Biochemist: The target is a YopX family protein from Bacillaceae: MNEIKFRGLDADGNWFIGSHLKTGTGMHYIVPQNVIGSLPQYSVRAETVGQYSGLVDIKGNQIYNADLIKDDENFIWEVCYKQGVFYAKCDDLLALQILSTVNLYGVVIGNIHEHPELLTA

The starting antibody Fv, numbered sequentially along each chain, is: VH: EVKLVESGGGLVQPGGSLKLSCAASGILLSEGSMSWVRQTPEKRLEWVAYIRRIGGEKYYPDTVKGRFTISRDNAKNSLYLQMSSLRSEDTAMYYCARLSISEDTDGTSDVWGAGTTVTVSS VL: DIQMTQSPSSLSASLGGKVTITCKASQDVRNRLAWYQHKPGKGPRLLIQYTNKLQPDIPSRFTGSGSGRDYSFSISNLEPEDIAIYYCLQLRPPHTFGGGTQLEIK

Predicted structure:
């Protein structure tokens, strides 16, 4: 069974992984799955919430939405989610490909939320 | 309305310097890889500078490497091309372009300006 | 840098006819090749990506093919609006254009 989980980034820069909750007031939380007793709820920034793709890269790293993958030709692919399917996009190549065609030849090098320096000149 | 507007072209002597600017409106330059492309009087197109959206790596062909520098200022939504050691063969119409892949339309979403003319002549 | 040799440099053809333009790369570009149309006073327009993938708003009379180092682009059923300069573009940075082909319709 493919694991269903999400990540999210809090205001202090900490990542959390687990179940995603969105309240009626528009607040976003991650609830970790590996706790005993009370279930903590960690407030996260909405735009950083990303679903696990169910795929791993060549080194076994789990691939989430908004991850950045560098392939064996040094092209950089951004993971995105479109209509139930995970894709990877590369501006150099004018390419949008299904993620499963990229993950076996690349390594996650970061994500668009945690590495803002990768999005600036 | 989506628009790229180049400026800063003009007449310059060989060996001189010039800085081109590209102001964007209706789009964010940070959401796509940015380029400068020139068309020579002989109607040849040449990709003279490229900056990746992710990582900010810069690429130049051998014809301009070491003389041209691409940069962007995301806060001003602007792209720049610093040109130095200009030669007569650098005379061209210079275009600003943003390359982007649209996952919503399953195709590319590139945007081009109308260009600015650079003339390198004694 | 990868060199793109495009031929012919100019073409003249009749309305309703067919033309073919070729590009040869100095090395294998693995189908990472696009075709652009450029008309005076406008920016270049992407027609075909990945050798043969037609852009959504481009008529099916535009076609592309090729592999390795050798690529072709064809326009069938020529129309007056097809008068332009056509370029191939290889997509491994630094990107390089072919020398261009001016299409005339007589």
């Amino acid at each position: 069974m493919n694991e269903i989980k999400f990540r999210g980034l809090d205001a202090d820069g900490n990542w959390f992984i687990g179940s995603h909750l969105k309240t009626g007031t528009g607040m976003h939380y991650i609830v970790p799955q590996n706790v005993i007793g009370s279930l903590p709820q960690y407030s996260v920034r909405a735009e950083t919430v990303g679903q696990y793709s169910g795929l791993v890269d060549i080194k076994g790293n789990q691939i989430y939405n908004a991850d950045l993958i560098k392939d064996d030709e040094n092209f950089i692919w951004e993971v995105c989610y479109k209509q139930g399917v995970f894709y990877a996009k590369c501006d150099d190549l004018l390419a949008l490909q299904i993620l499963s065609t990229v993950n076996l030849y690349g390594v996650v090098i970061g994500n668009i939320h945690e590495h803002p320096e990768l999005l600036t000149a | 309305e989506v628009k790229l507007v180049e400026s800063g072209g003009g007449l310059v002597q060989p060996g001189g310097s010039l800085k081109l600017s590209c102001a964007a409106s209706g789009i964010l330059l940070s959401e796509g890889s940015m380029s400068w492309v020139r068309q020579t009087p002989e109607k040849r197109l040449e990709w003279v500078a490229y900056i990746r959206r992710i990582g900010g790596e810069k690429y130049y062909p051998d014809t301009v490497k070491g003389r041209f520098t691409i940069s962007r200022d995301n806060a001003k939504n602007s792209l720049y091309l610093q040109m130095s050691s200009l030669r007569s063969e650098d005379t061209a119409m210079y275009y600003c372009a943003r390359l982007s892949i649209s996952e919503d339309t399953d195709g590319t979403s590139d945007v081009w300006g109308a260009g600015t003319t650079v003339t390198v002549s004694s | 840098d990868i060199q793109m040799t495009q031929s012919p440099s100019s073409l003249s053809a009749s309305l309703g006819g067919k033309v073919t333009i070729t590009c040869k790369a100095s090395q294998d570009v693995r189908n990472r090749l696009a075709w652009y149309q450029h008309k005076p006073g406008k920016g270049p327009r992407l027609l075909i990506q990945y050798t043969n993938k037609l852009q959504p708003d481009i008529p099916s009379r535009f076609t592309g093919s090729g592999s390795g180092r050798d690529y072709s682009f064809s326009i069938s059923n020529l129309e007056p609006e097809d008068i332009a300069i056509y370029y191939c573009l290889q997509l491994r940075p630094p990107h390089t254009f072919g020398g261009g082909t001016q299409l005339e319709i007589k």

Structural biologist: All structures and binding outcomes here are computed predictions, not measurements.

Biochemist: The first mutant is heavy-chain p.Tyr50Arg/p.Asp104Glu with light-chain p.Arg32Leu/p.Pro93Asn. Tyr50, in CDR-H2, hydrogen-bonds to target Asp92, which Pro93 also touches; Arg32 pairs with target Glu73. Is this bad news for predicted binding?

Structural biologist: Yes, very bad. No reliable pose emerges, perhaps because two polar anchors change together.

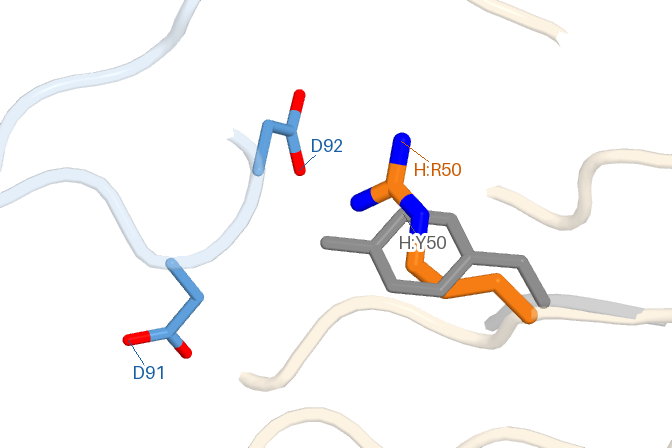
Heavy-chain p.Tyr50Arg near target Asp91 and Asp92, with old side chains gray, new ones orange and target residues blue. Here and below, any dashes link polar atoms that lie close in one sampled model; the description keeps to bonds found in a majority of the models.

Biochemist: Next is heavy-chain p.Arg53Tyr/p.Ile54Phe/p.Thr108Ile with light-chain p.Tyr50Val. In CDR-H2, Arg53 pairs with target Glu78 and Asp91, while Ile54 contacts target Leu68 and Ile76. Does this sacrifice predicted strength?

Structural biologist: Yes, heavily, and placement becomes uncertain. Tyrosine cannot replace arginine's charge, which may contribute.

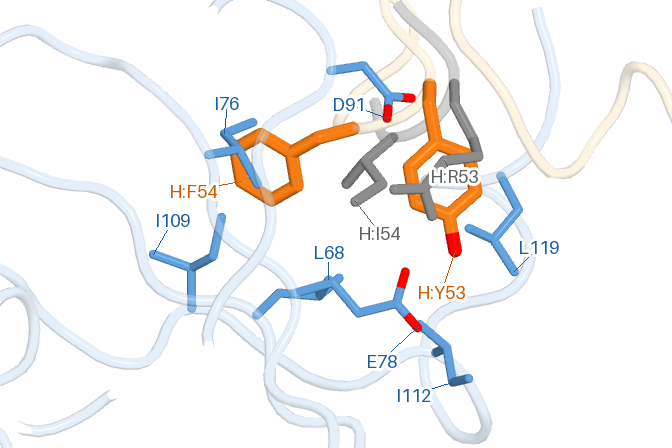
Heavy-chain p.Arg53Tyr/p.Ile54Phe near target Ile76, Glu78 and Asp91.

Biochemist: I'm tempted to drop heavy-chain p.Leu99Tyr with light-chain p.Arg30Tyr/p.Tyr50Asn. The original residues meet target Leu94, Glu73 and Gln97, respectively. Would I miss a better binder?

Structural biologist: No, drop it; predicted binding plummets, with no dependable pose. Removing CDR-L1's Arg30 salt bridge is one possible cause.

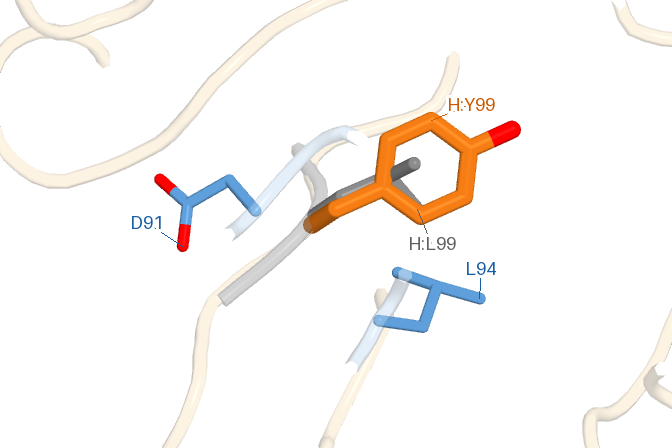
Heavy-chain p.Leu99Tyr near target Asp91 and Leu94.

Biochemist: Does binding survive heavy-chain p.Tyr50Asn/p.Arg52Glu with light-chain p.Gln49Met/p.Leu91Val? Arg52 pairs with target Asp92, and Leu91, in CDR-L3, rests against target Leu93 and Leu94.

Structural biologist: No, it is predicted to weaken greatly. The pose is unresolved, but glutamate could repel target Asp92.

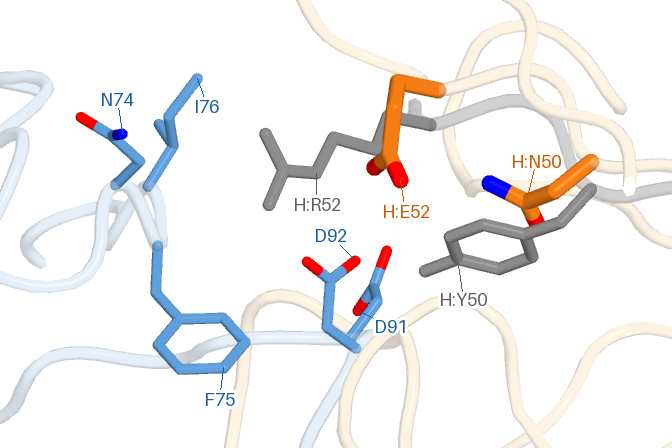
Heavy-chain p.Tyr50Asn/p.Arg52Glu near target Asn74 and Asp92.

Biochemist: Is heavy-chain p.Tyr50His with light-chain p.Arg30Ser/p.His95Phe bad news? Tyr50 and His95 both hydrogen-bond to target Asp92's backbone.

Structural biologist: Yes, predicted binding falls, without a trustworthy pose. Phenylalanine's ring cannot supply that bond, and serine lacks Arg30's charge; either might matter.

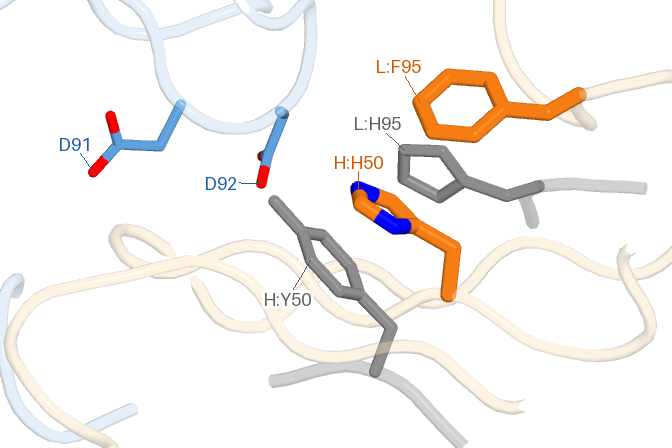
Heavy-chain p.Tyr50His and light-chain p.His95Phe near target Asp91 and Asp92.

Biochemist: Does heavy-chain p.Tyr50Glu/p.Ile54Leu/p.Gly55Tyr with light-chain p.Gln49Trp sacrifice strength? Gly55 makes a backbone hydrogen bond with target Leu118, and framework Gln49 grazes target Leu94.

Structural biologist: Yes, the predicted loss is large, and no placement is convincing. Added bulk, or another acid facing target Asp92, could be responsible.

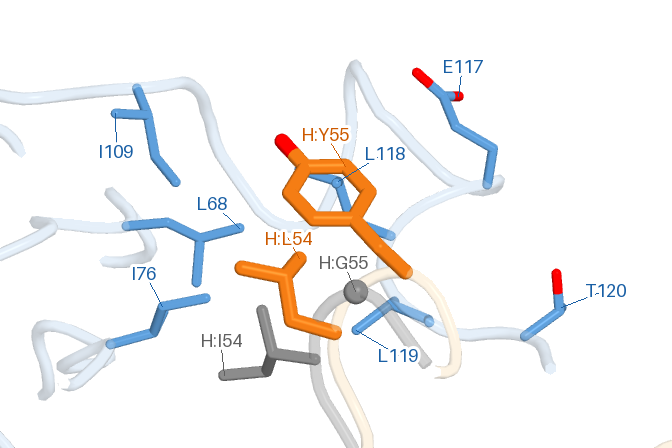
Heavy-chain p.Ile54Leu/p.Gly55Tyr near target Ile76 and Leu118.

Biochemist: Would dropping heavy-chain p.Ile51Met/p.Gly55Arg/p.Ser100Gln/p.Asp104Glu mean missing a better binder? Ile51 touches target Ala121; in CDR-H3, Ser100 and Asp104 brush target Asp91 and Lys82.

Structural biologist: No, predicted binding declines. Without a credible pose the cause is unclear, though the CDR-H2 loop may need glycine's flexibility.

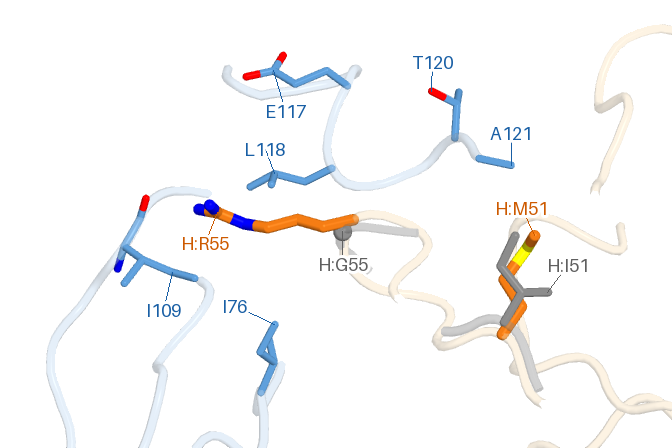
Heavy-chain p.Ile51Met/p.Gly55Arg near target Leu118 and Ala121.

Biochemist: Does binding survive light-chain p.Arg32Tyr/p.Lys53Arg/p.Pro93Ile intact? Arg32 contacts target Glu73 and Leu93, Lys53 has no stable partner, and Pro93 touches target Asp92.

Structural biologist: Yes, and it is predicted to improve, making this the baseline. Tyr32 gives up the salt bridge and lies against target Trp77, Leu93 and Ala95. Arg53, in CDR-L2, hydrogen-bonds to target Gln97 and Leu96's backbone, while Ile93 reaches target Phe75. Covering hydrophobic surface probably helps, but the substitutions share the credit.

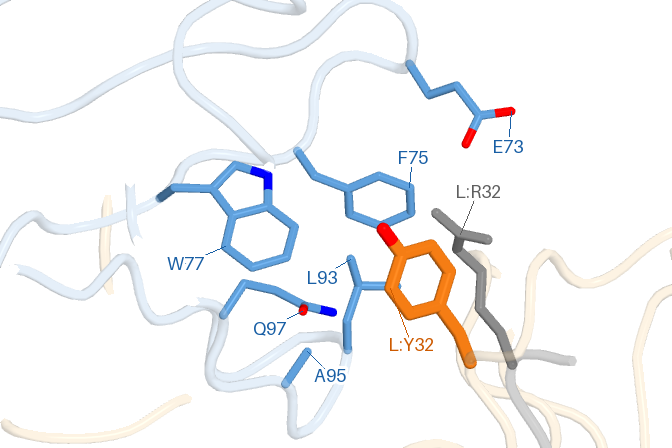
Light-chain p.Arg32Tyr near target Glu73, Trp77, Leu93 and Ala95.

Biochemist: Is heavy-chain p.Ile54Pro/p.Leu99Met with light-chain p.Tyr50Phe bad news? In the baseline, Ile54 contacts target Leu68, Ile76 and Leu118, Leu99 meets target Leu94, and Tyr50 touches target Gln97.

Structural biologist: Yes, predicted binding weakens. Phe50 adds contacts, but Pro54 retains only target Ile76, Met99 merely skims target Leu94, and heavy-chain Arg53 loses target Glu78. Looser packing may outweigh the gains.

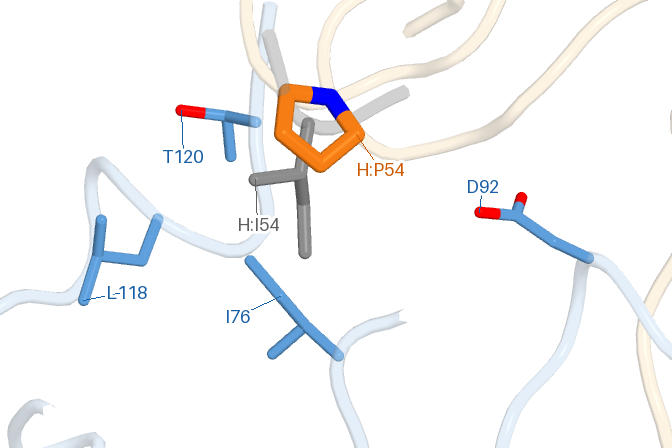
Heavy-chain p.Ile54Pro near target Ile76 and Leu118.

Biochemist: Does heavy-chain p.Glu103Thr with light-chain p.Arg30Pro/p.Tyr32Phe/p.Tyr50Lys sacrifice strength? Glu103, in CDR-H3, pairs with target Lys89, and Arg30 with target Glu73.

Structural biologist: Yes, severely, by prediction. The pose is uncertain, but neither replacement can form those salt bridges, and lysine may be unwelcome near the target's lysines.

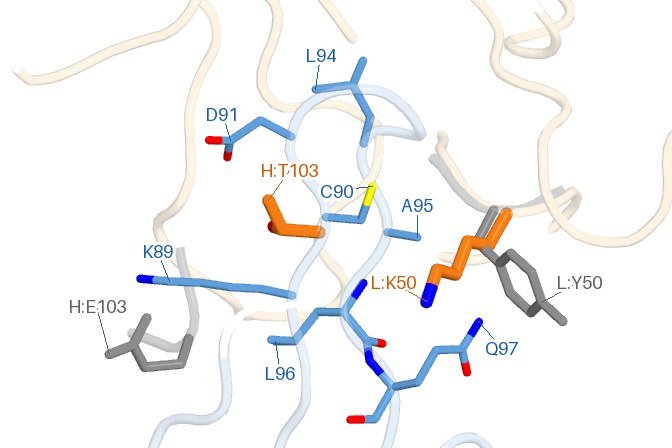
Heavy-chain p.Glu103Thr and light-chain p.Tyr50Lys near target Lys89, Leu96 and Gln97.

Biochemist: I'm tempted to drop heavy-chain p.Gly55Met with light-chain p.Arg30Ile/p.Tyr32Ile/p.Leu91Tyr. Gly55 now lacks a stable partner, while Tyr32 and Leu91 both contact target Leu93. Would I miss anything?

Structural biologist: No, predicted binding drops steeply, leaving no clear pose. Shape probably matters around this hydrophobic patch, although Arg30's charge also disappears.

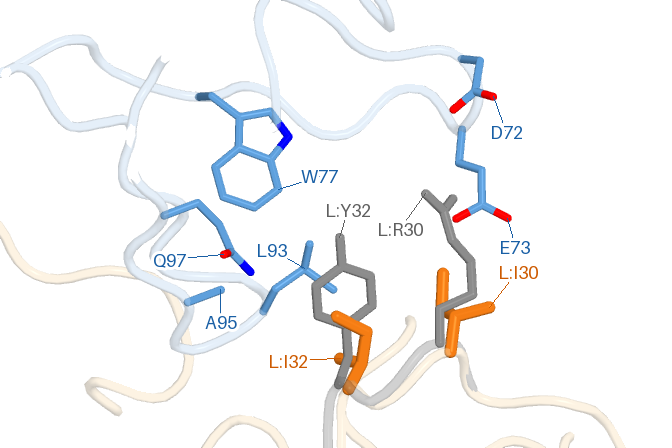
Light-chain p.Arg30Ile/p.Tyr32Ile near target Glu73, Trp77 and Leu93.

Biochemist: Does binding survive heavy-chain p.Ser30Asn/p.Ile54Ala/p.Glu103Asp with light-chain p.Gln55Ala? Ser30 and Gln55 make no lasting contacts, Ile54 sits against target Leu68, Ile76 and Leu118, and Glu103 touches target Lys82 while pairing with target Lys89.

Structural biologist: Yes, and the prediction improves, so this becomes the baseline. Asp103 pairs with both lysines, Asn30 touches target Thr120, and Ala54 meets target Leu119; Ala55 remains uninvolved. The shorter acid may fit the lysines better, though heavy-chain Arg52 and Arg53 each lose a salt bridge and no substitution is isolated.

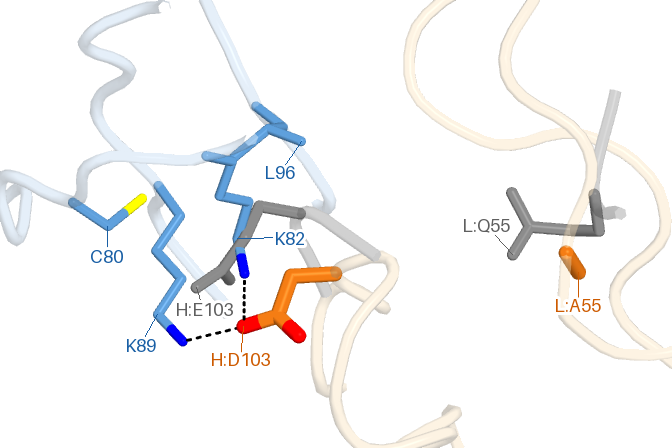
Heavy-chain p.Glu103Asp and light-chain p.Gln55Ala, with target Lys82 and Lys89.

Biochemist: Is heavy-chain p.Lys58Ile/p.Ile101Val with light-chain p.Asn31Gly/p.His95Pro bad news? Ile101, in CDR-H3, contacts target Lys89, Asp91, Leu94, Ala95 and Leu96. His95 now just grazes target Asp92, and the others have no regular partners.

Structural biologist: No, it's good news: predicted binding improves, giving a new baseline. Val101 keeps those contacts except Leu96, and the other three make no stable ones. Heavy-chain Ala54 gains target Ile76 and a backbone bond to target Asp92. The loops may settle better, but the contacts don't establish why.

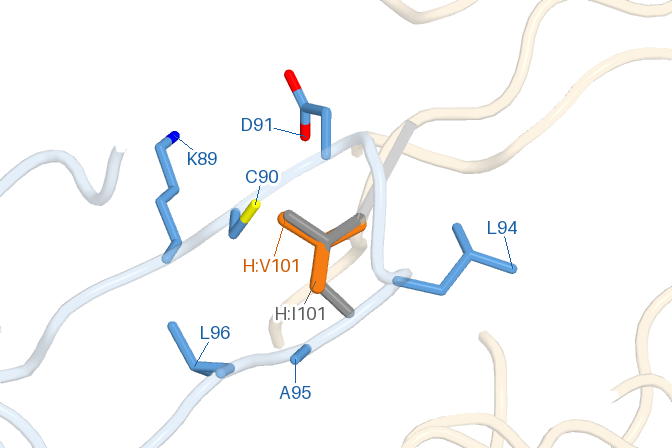
Heavy-chain p.Ile101Val near target Lys89, Asp91, Leu94 and Ala95.

Biochemist: Does heavy-chain p.Tyr50Phe/p.Val101Glu with light-chain p.Arg30Tyr/p.Tyr32His sacrifice strength? Tyr50 bonds to target Asp92's backbone, Arg30 now pairs with target Asp72 and Glu73, and Val101 and Tyr32 flank target Ala95.

Structural biologist: Yes, predicted strength falls sharply and the pose changes. Phe50 meets target Leu94, Glu101 only target Leu96, and His32 only target Leu93. Tyr30 touches target Glu73 and Phe75 without salt bridges. Lost polar anchors and a charge on hydrophobic surface plausibly contribute.

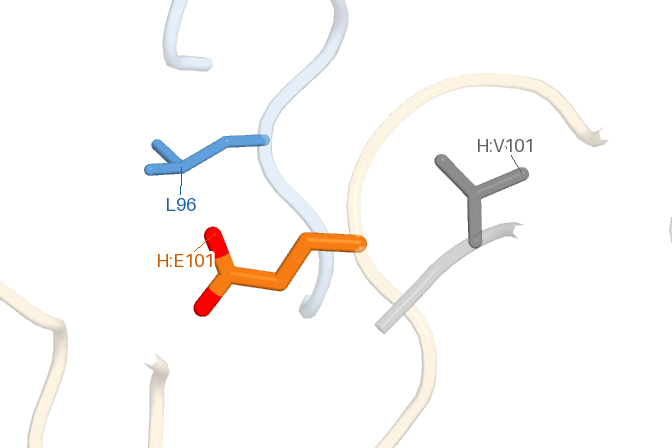
Heavy-chain p.Val101Glu near target Leu96.

Biochemist: Would dropping heavy-chain p.Tyr50Phe/p.Ser100Asp with light-chain p.Arg30Pro/p.Leu91Phe mean missing a better binder? Ser100 now hydrogen-bonds to target Asp91, and Leu91 still contacts target Leu93 and Leu94.

Structural biologist: No, predicted binding is far weaker, with no settled pose. Asp100 could repel target Asp91, while Tyr50's hydroxyl and Arg30's charge are both gone.

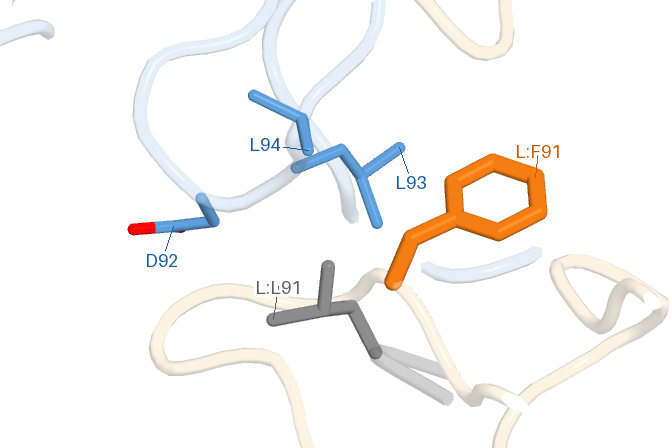
Light-chain p.Leu91Phe near target Leu93 and Leu94.

Biochemist: Which design is best overall?

Structural biologist: The current baseline, combining all three improving mutants, is predicted to bind far better than the start, with a moderately confident interface: VH: EVKLVESGGGLVQPGGSLKLSCAASGILLNEGSMSWVRQTPEKRLEWVAYIRRAGGEIYYPDTVKGRFTISRDNAKNSLYLQMSSLRSEDTAMYYCARLSVSDDTDGTSDVWGAGTTVTVSS VL: DIQMTQSPSSLSASLGGKVTITCKASQDVRGYLAWYQHKPGKGPRLLIQYTNRLAPDIPSRFTGSGSGRDYSFSISNLEPEDIAIYYCLQLRIPPTFGGGTQLEIK

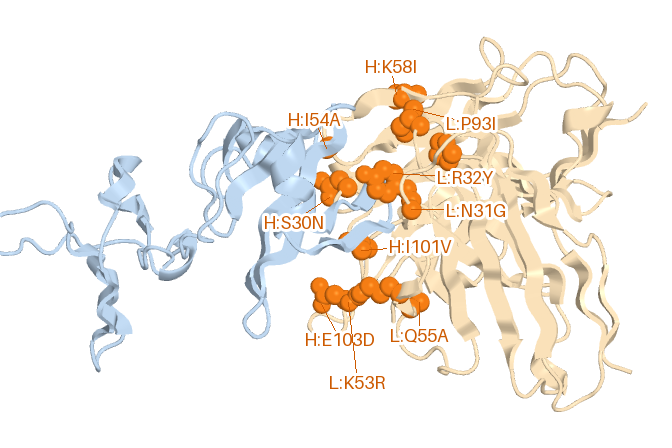
The final complex, target pale blue and binder pale orange, with side chains that differ from the start as orange spheres.

Biochemist: What does this target want from a binder?

Structural biologist: The predictions favor hydrophobic cover for target Phe75, Trp77 and Leu93 through Ala95, supplied by light-chain Tyr32, Leu91 and Ile93 and heavy-chain Leu99 and Val101. Around that, they favor matched charges: light-chain Arg30 and Arg92 at target Glu73, heavy-chain Arg53 at target Asp91, and heavy-chain Asp103 at target Lys82. Heavy-chain Tyr50 and Ser100 add hydrogen bonds to target Asp92 and Asp91, and light-chain Tyr50 to target Gln97.

They disfavor acids facing those target aspartates, bulk at heavy-chain Gly55, and replacing either Tyr50 or light-chain Arg30 or Leu91. Since every mutant combines substitutions, each individual preference remains an inference.